# Side-chain replacements in a minibinder against a DUF2383 protein

The target is a DUF2383 domain-containing protein from Sandaracinus amylolyticus, and the sequence used may be a single domain of it. Its site is a helical surface on which nonpolar side chains lie among charged ones.

Target sequence: METNAVIALLRDLVHLDVDAIHAYDQAIKNIDVEPVRAELERFKGDHERHVTELTTAILDLGGTAPVIRRDLKGLFIEGMTALRAAMGTEQSLRAMQTNEKLTNKEYDKAAKMALPARVDELVRRNYDDERRHLEYIEDAIARRVWEQVRHA

Starting binder, 79 residues: MSRRERAKDKKRELLFKLGEKRLSGEEPLEELYRRFKRKFERKSAEEIVELTDKYFENASTKEDYEEAAARLVRRILSD

A model of the two together, with the target as the first chain:
């Protein structure tokens, strides 16, 4: 890929990770199942690290640091997450399942592109994190972790 | 006002803004929004979540979200 196209892709991934950070902030607010909340906080941290790494990669390619702007799509995702979080732990997890499916889809597309070796390695490592996030969330939903607290 | 009600109100505003470019027609957007608001307010948070999941199921791009939002606004107006 041409260098400017690679920079544009990395900027898109930065915005994706920023949107995820805001969504996690909303989801975590109403989760009262401590192991679940702690894990989601770690996932938020992964997205924060992705933003730093992707920004560094952009700078290394001769681009400029992305301007972090909240667009209507991202604000809508955050708002939907906030609404579901206000409905309880189950809905918080289902909101993040939807959000991480989007993140996984976008990272899968990026990982399939012809990228410079160091960028490709970064994208694949970050994609591994996104797969792990989705797998945990889907397992937590399948195990109905919000009911385990109520049974105790 | 409860946290759920505030989140629902905010979602209403964002949903309409997201789709408004695709809501062109004979009716001014202010009138359209007032009708949409009245119908939206009658729906429960659970109904709104269910409808949103259905209409945004395959949305990924900004354009997908704009189109899905317009479709959902029109669906709510048709109630």
């Amino acid at each position: 890929m041409e260098t400017n196209a690679v920079i544009a892709l990395l900027r898109d991934l930065v915005h994706l990770d920023v949107d995820a950070i805001h969504a996690y902030d909303q989801a975590i607010k109403n989760i009262d199942v401590e192991p679940v909340r702690a894990e989601l906080e770690r996932f938020k941290g992964d997205h924060e690290r992705h933003v730093t790494e992707l920004t560094t990669a952009i700078l290394d390619l001769g681009g400029t640091a992305p301007v972090i702007r909240r667009d209507l799509k991202g604000l809508f995702i955050e708002g939907m997450t906030a609404l579901r979080a206000a409905m309880g732990t189950e809905q918080s997890l289902r909101a993040m399942q939807t959000n991480e499916k989007l993140t996984n889809k976008e990272y899968d597309k990026a990982a399939k592109m012809a990228l410079p070796a160091r960028v490709d390695e970064l994208v694949r490592r970050n994609y591994d994190d996104e797969r792990r996030h989705l797998e945990y969330i889907e397992d937590a939903i399948a195990r109905r972790v919000w009911e385990q607290v109520r049974h105790a | 006002m409860s946290r759920r009600e505030r989140a629902k109100d905010k979602k209403r505003e964002l949903l309409f803004k997201l789709g408004e470019k695709r809501l062109s027609g004979e009716e001014p957007l202010e009138e359209l929004y007032r009708r949409f608001k009245r119908k939206f307010e009658r729906k429960s948070a659970e109904e709104i979540v269910e409808l949103t999941d259905k209409y945004f199921e395959n949305a990924s791009t900004k354009e997908d979200y704009e189109e899905a939002a317009a479709r959902l606004v029109r669906r709510i107006l048709s109630d």

In the starting complex, binder helix 1 lies against target Leu72, Leu75, Phe76, Met80 and Leu83. Helix 3 covers target residues from Phe76 to Met87, while the following loop and helix 4 reach target Lys73, Phe76, Ile77 and Lys105.

All structures and changes in binding described here come from computation, not from experiment. Each mutant is made from, and compared with, the best design so far, called the incumbent.

## Arg4Lys/Tyr65His

With Arg4Lys/Tyr65His, computed binding goes down sharply. Binder position 4 only grazes the target with either side chain. Tyr65, in helix 4, rests against target Lys73, Phe76 and Ile77, whereas histidine keeps only Lys73. The smaller, more polar ring is the likelier cause, although the two replacements are not separated.

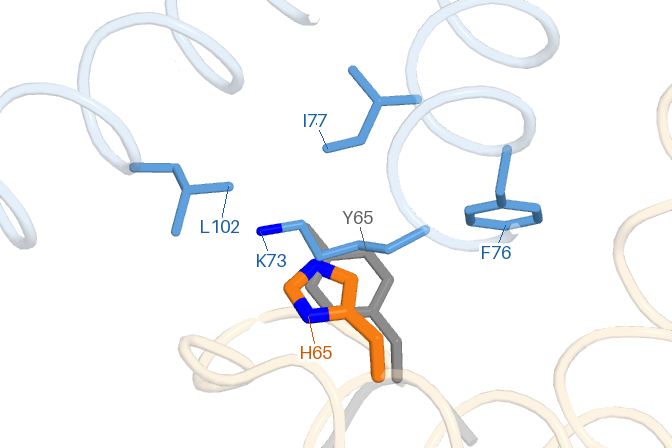
Tyr65His, with the old side chain in gray, the new one in orange, and target Lys73, Phe76, Ile77 and Leu102 in blue. Throughout, dashed lines are the polar contacts of just the one model drawn; the discussion ignores those that don't recur across predictions.

## Tyr65Gln

Tyr65Gln has a strongly negative predicted effect. The mutant cannot be placed reliably on the target, so its contacts are unknown. A flexible amide is probably a poor substitute for a ring beside target Phe76 and Ile77.

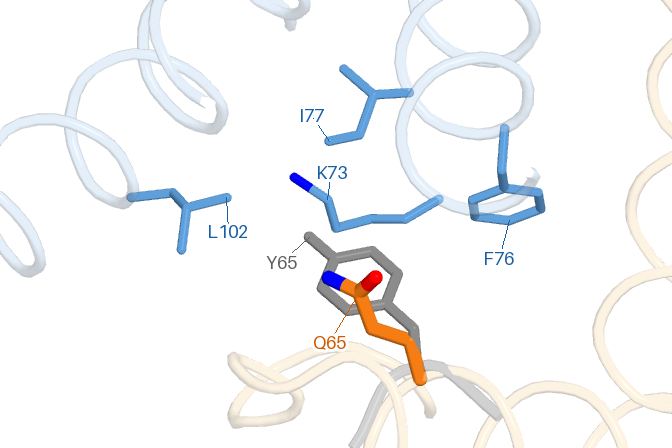
Tyr65Gln beside target Lys73, Phe76, Ile77 and Leu102.

## Val49Leu

Val49Leu sends computed binding far down. In helix 3, leucine meets the same target residues as valine (Met80, Leu83, Arg84 and Met87), but binder Lys11 loses touch with target Phe76. The longer side chain may disturb the seating of the neighbouring helices.

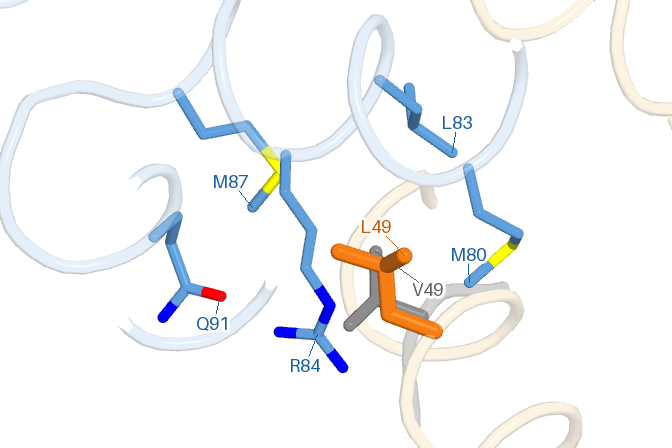
Val49Leu among target Met80, Leu83, Arg84 and Met87.

## Arg4Leu/Lys62Asp

For Arg4Leu/Lys62Asp, the predicted effect is negative. Leu4 settles against target Ala86, which arginine only brushes, and position 62 remains at the fringe of target Lys73. Binder Ala45 gains target Met87, while Ser60 loses target Lys105. These mixed changes do not explain the decline.

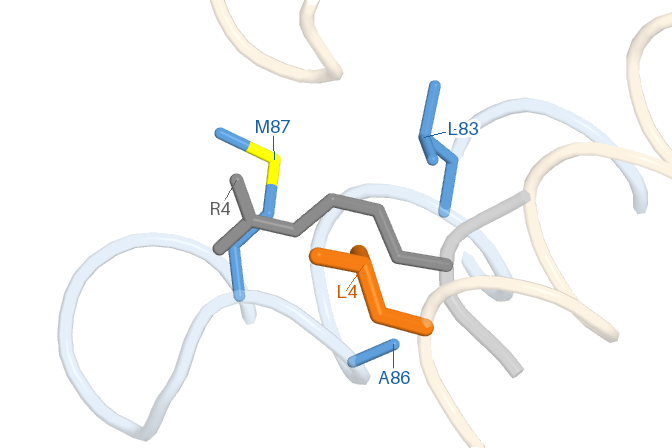
Arg4Leu near target Leu83, Ala86 and Met87.

## Val49His

Val49His lowers computed binding greatly and leaves the bound arrangement uncertain. Valine sits among target Met80, Leu83, Arg84 and Met87, a largely nonpolar setting that plausibly suits neither the bulk nor the polarity of histidine.

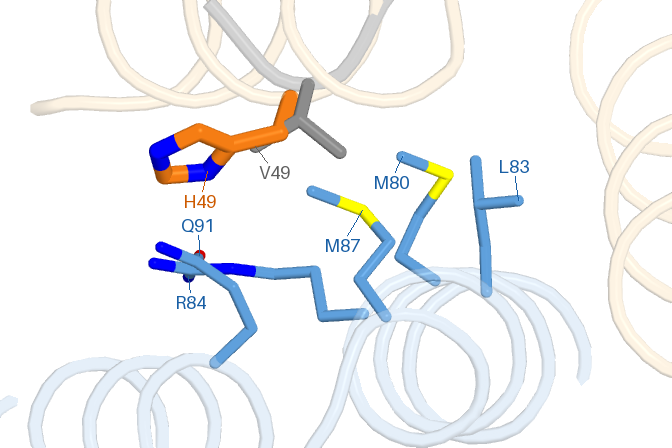
Val49His with target Met80, Leu83, Arg84 and Met87.

## Lys17Val

The predicted effect of Lys17Val is large and negative. Both side chains touch target Leu72 from helix 1, but binder Val49 loses target Leu83 and Ser60 loses target Lys105. Lysine's long hydrocarbon stem may support the overall fit better than valine, which also favors helices less.

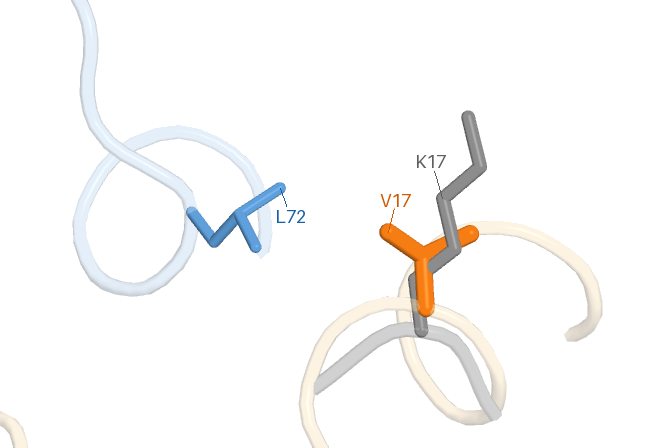
Lys17Val next to target Leu72.

## Leu14Tyr/Leu15Lys

Leu14Tyr/Leu15Lys takes computed binding steeply down, and no dependable complex emerges. In the incumbent, both helix 1 leucines cover target Phe76, and Leu14 also meets target Leu75. A bulky ring, a charge, or both could spoil this nonpolar patch.

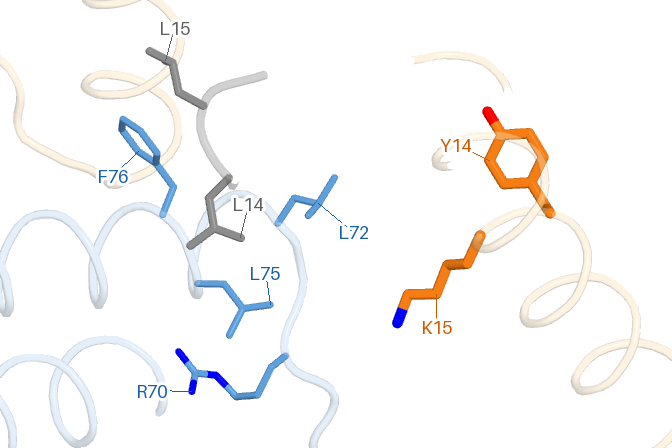
Leu14Tyr/Leu15Lys laid onto the incumbent's pose, with target Arg70, Leu72, Leu75 and Phe76.

## Arg4Ser/Val49Phe

Arg4Ser/Val49Phe is strongly negative in its predicted effect. Position 4 stays peripheral. Phe49 keeps valine's partners and extends to target Gln91, but binder Glu46 comes away from target Met87. Crowding at position 49 would agree with the leucine and histidine results, though Ser4 may contribute.

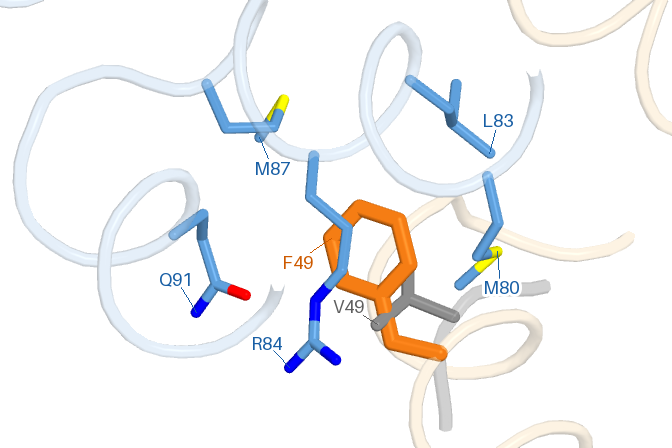
Val49Phe among target Met80, Leu83, Arg84, Met87 and Gln91.

## Tyr65Ile

After Tyr65Ile, computed binding falls a long way. The binder's placement is unresolved. Nonpolar character alone seems insufficient here, perhaps because a short, branched side chain cannot span target Lys73, Phe76 and Ile77 as a flat ring does.

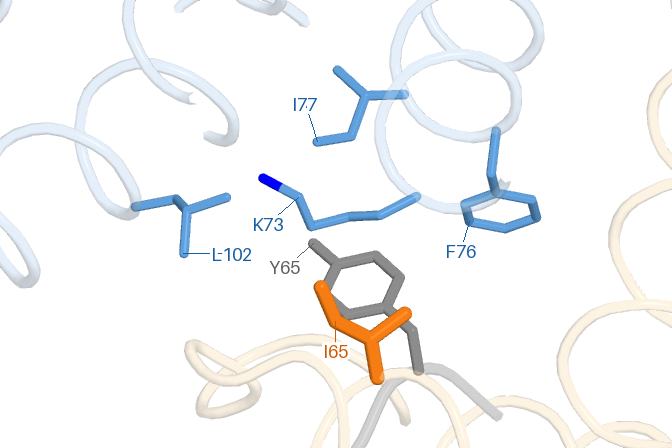
Tyr65Ile facing target Lys73, Phe76, Ile77 and Leu102.

## Arg3Lys

Arg3Lys leaves computed binding about level, and the starting design remains the incumbent. Arg3, early in helix 1, forms a hydrogen bond to target Asn30, which lysine hardly reaches. That bond appears to contribute little.

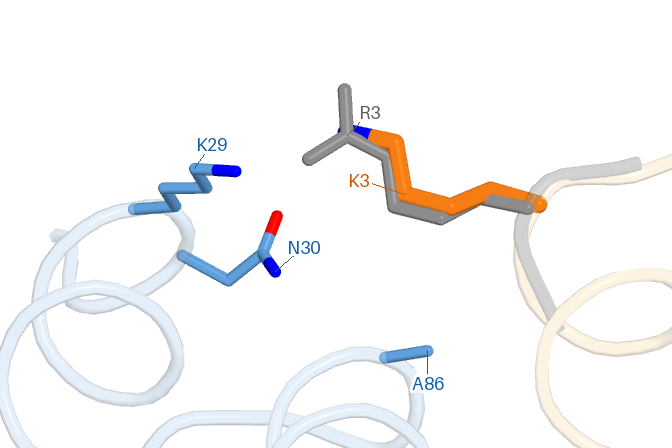
Arg3Lys near target Lys29, Asn30 and Ala86.

## Leu15Ile

With Leu15Ile, computed binding drops heavily. Isoleucine still touches target Phe76, but binder Leu14 no longer does, and Lys11 gains a hydrogen bond to the Phe76 backbone. In this background, moving the branch point seems to rearrange the packing around the target's ring unfavorably.

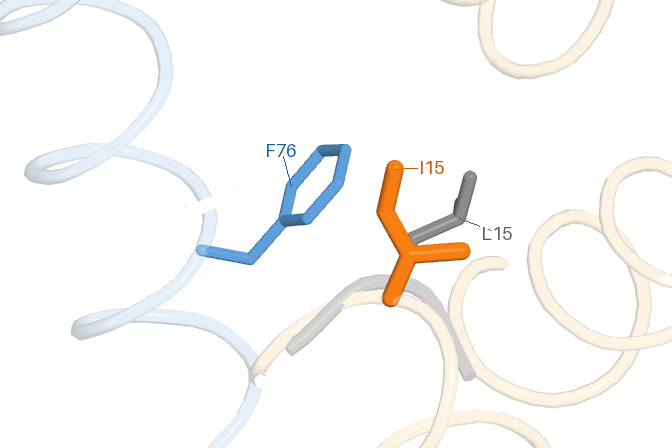
Leu15Ile against target Phe76.

## Ala7Leu/Tyr65Phe

With Ala7Leu/Tyr65Phe, computed binding goes up, and both replacements pass into the new incumbent. In helix 1, Leu7 keeps alanine's contact with target Leu83 and adds Ala82. Phe65 retains target Lys73, Phe76 and Ile77 and adds Leu102.

The binder loop also gains hydrogen bonds, a backbone one from Asn58 to target Lys105 and another from Ser60 to target Glu106, while Arg3 gives up its bond to target Asn30. Wider nonpolar coverage is a plausible reason for the gain, since leucine reaches further than alanine and phenylalanine keeps the ring without its hydroxyl. Neither replacement is tested alone, so the credit cannot be divided.

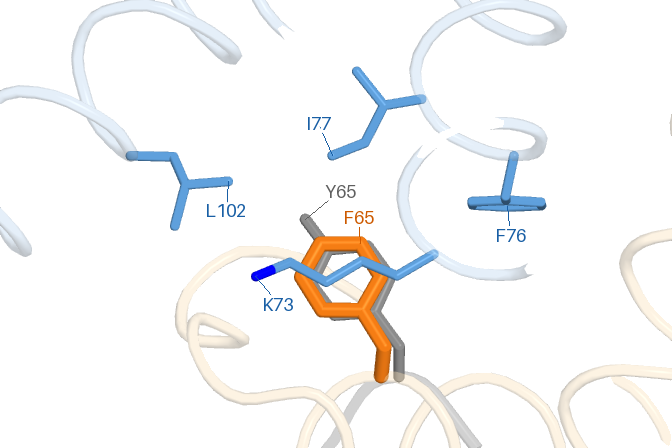
Tyr65Phe with target Lys73, Phe76, Ile77 and Leu102.

## Phe56Val/Phe65Glu

Phe56Val/Phe65Glu has a large negative predicted effect and yields no trustworthy bound structure. It removes two rings that lie against target Phe76, one from helix 3 and one from helix 4. Lost packing and a carboxylate near nonpolar residues are both likely liabilities.

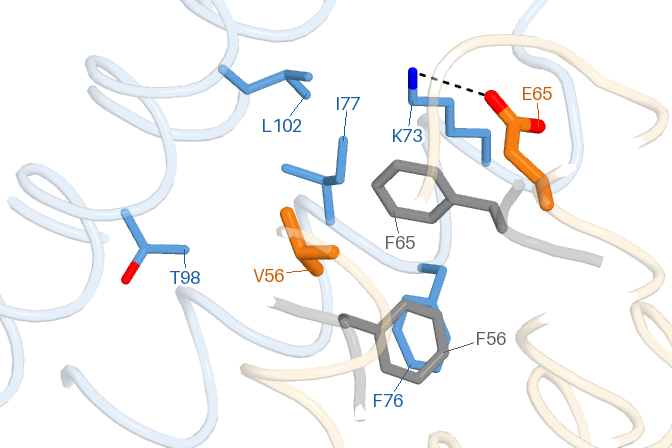
Phe56Val/Phe65Glu with target Lys73, Phe76, Ile77, Thr98 and Leu102.

## Leu14Tyr/Ala59Asp

For Leu14Tyr/Ala59Asp, computed binding goes far down. Tyr14 keeps target Leu75 but not Phe76, and in the loop Asp59 lacks even alanine's faint contact with target Leu102. The binder shifts, parting Lys11 from target Phe76 and Val49 from target Met80, and breaking the backbone hydrogen bond between Ser60 and target Lys73. Both Tyr14 mutants fare badly, which suggests the ring fits poorly, but each carries a second replacement.

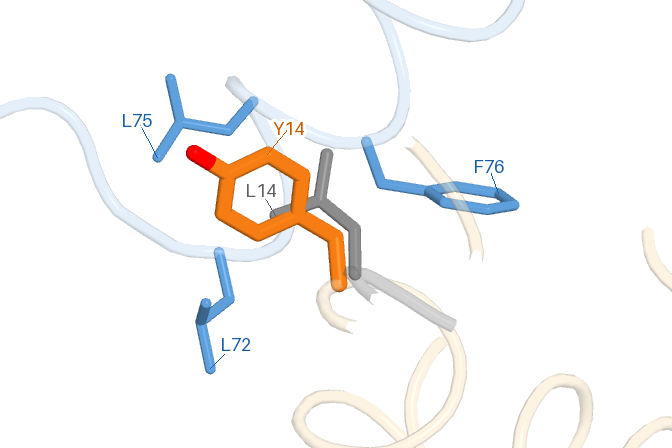
Leu14Tyr beside target Leu72, Leu75 and Phe76.

## Leu18Ala

Leu18Ala cuts computed binding severely. Leucine bridges target Leu72 and Phe76 from helix 1, whereas alanine only skims Leu72. Binder Phe65 picks up target Leu72, but the loop loses its backbone hydrogen bonds with target Lys73 and Lys105. The vacated space apparently unsettles more than its immediate surroundings.

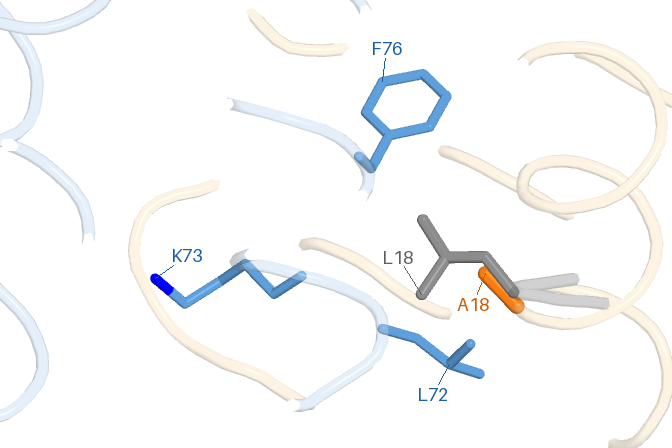
Leu18Ala near target Leu72, Lys73 and Phe76.

## Leu7Glu/Phe65Met

The predicted effect of Leu7Glu/Phe65Met is strongly negative. Glu7 still meets target Ala82 and Leu83, but brings a charge to nonpolar partners. Met65 holds target Lys73 and Ile77 while losing Phe76 and Leu102, and the backbone bond from Ser60 to target Lys73 disappears. Either replacement could be responsible.

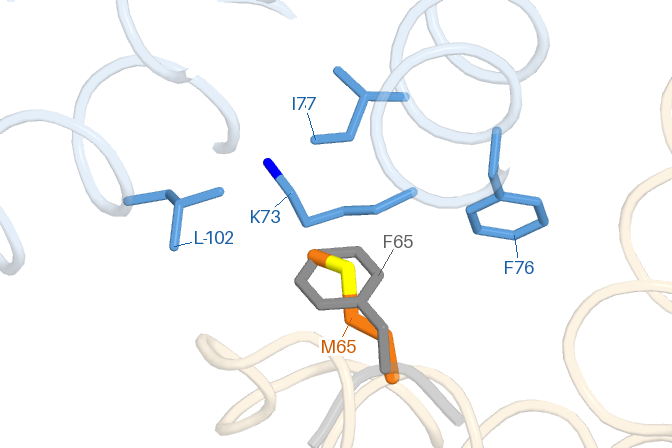
Phe65Met facing target Lys73, Phe76, Ile77 and Leu102.

## Leu15Tyr/Asp53Asn

Leu15Tyr/Asp53Asn brings computed binding down sharply, with no reliable placement from which to read contacts. Neutral asparagine cannot keep the salt bridge from helix 3 to target Arg84, and tyrosine may crowd target Phe76. Their separate costs are unknown.

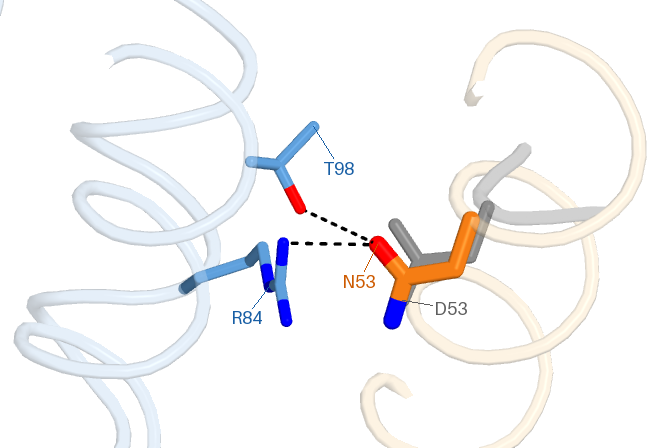
Asp53Asn with target Arg84 and Thr98.

## Lys11Val

Lys11Val has a positive predicted effect, and this mutant becomes the incumbent. Lysine lies along target Phe76 and Met80, whereas valine, at the same spot in helix 1, nestles against Gly79, Met80 and Leu83. Binder Ala45 gains target Met87, and Val49 loses target Met80. Because glycine has no side chain, it probably leaves a hollow that a compact nonpolar residue can fill without bringing a charge into the interface.

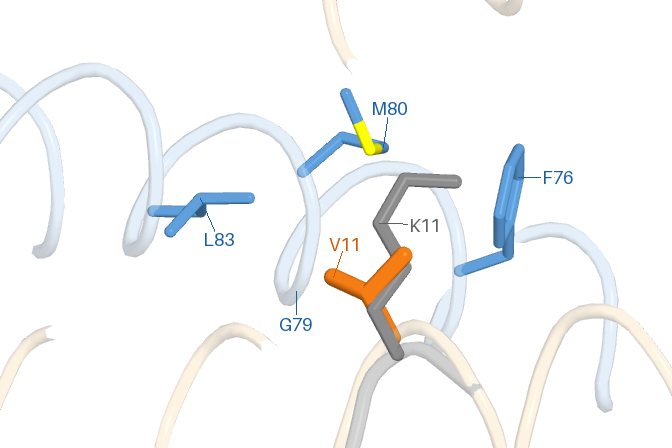
Lys11Val against target Phe76, Gly79, Met80 and Leu83.

## Leu15Ile alongside Leu7, Val11 and Phe65

Made on this incumbent, Leu15Ile leaves computed binding essentially unchanged and is not carried forward. Isoleucine keeps the contact with target Phe76, and binder Ser60 gains a hydrogen bond to target Lys109. This time Leu14 stays on target Phe76, which may explain the milder outcome. Nearby Val11 could account for the tolerance, but the background also differs at positions 7 and 65.

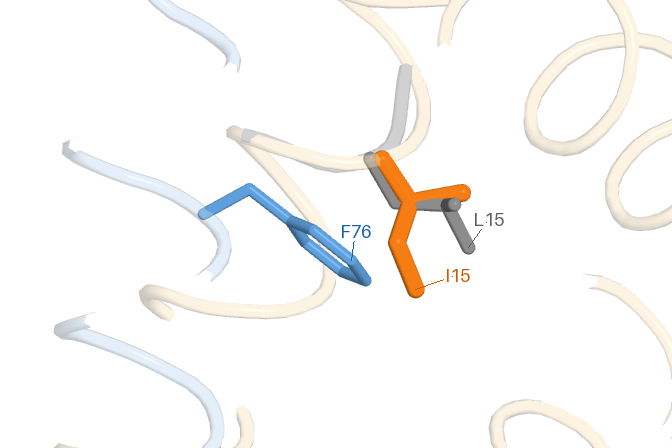
Leu15Ile beside target Phe76.

## Ala7Leu/Lys11Val/Tyr65Phe

The best design overall carries Ala7Leu/Lys11Val/Tyr65Phe. Its predicted binding is far above that of the starting design, and its interface is modelled with confidence.

Final sequence: MSRRERLKDKVRELLFKLGEKRLSGEEPLEELYRRFKRKFERKSAEEIVELTDKYFENASTKEDFEEAAARLVRRILSD

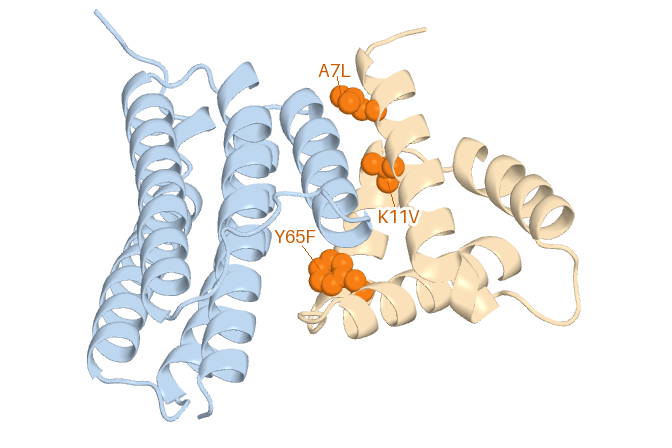
The whole final complex, with the target in pale blue, the binder in pale orange, and binder Leu7, Val11 and Phe65 as orange spheres.

## What the predictions favor

The predictions favor a closely fitted nonpolar surround for target Phe76, supplied by binder Leu14, Leu15, Leu18, Thr52, Phe56 and Phe65. Position 65 does best with a six-membered aromatic ring, and every mutant carrying histidine, glutamine, isoleucine, methionine or glutamate there falls far behind, although several include a second replacement. Along helix 1, the preferred pattern is a compact valine at 11 over target Gly79 and leucine at 7 against target Ala82 and Leu83, the latter supported only in combination with Phe65.

At position 49, valine is favored over all the larger residues tried. Around the nonpolar centre, the best design keeps Lys17 against target Leu72, the Asp53 salt bridge to target Arg84, and loop hydrogen bonds to target Lys73, Lys105 and Glu106. The bond from Arg3 to target Asn30 appears dispensable.

The predictions argue against shortening Leu18, putting valine at 17 or enlarging Val49. Less directly, through paired replacements, they also disfavor tyrosine at 14 or 15 and charges at 7, 15 or 65. Leucine is the safer choice at 15, where even its isomer isoleucine is tolerated in one background and costly in another.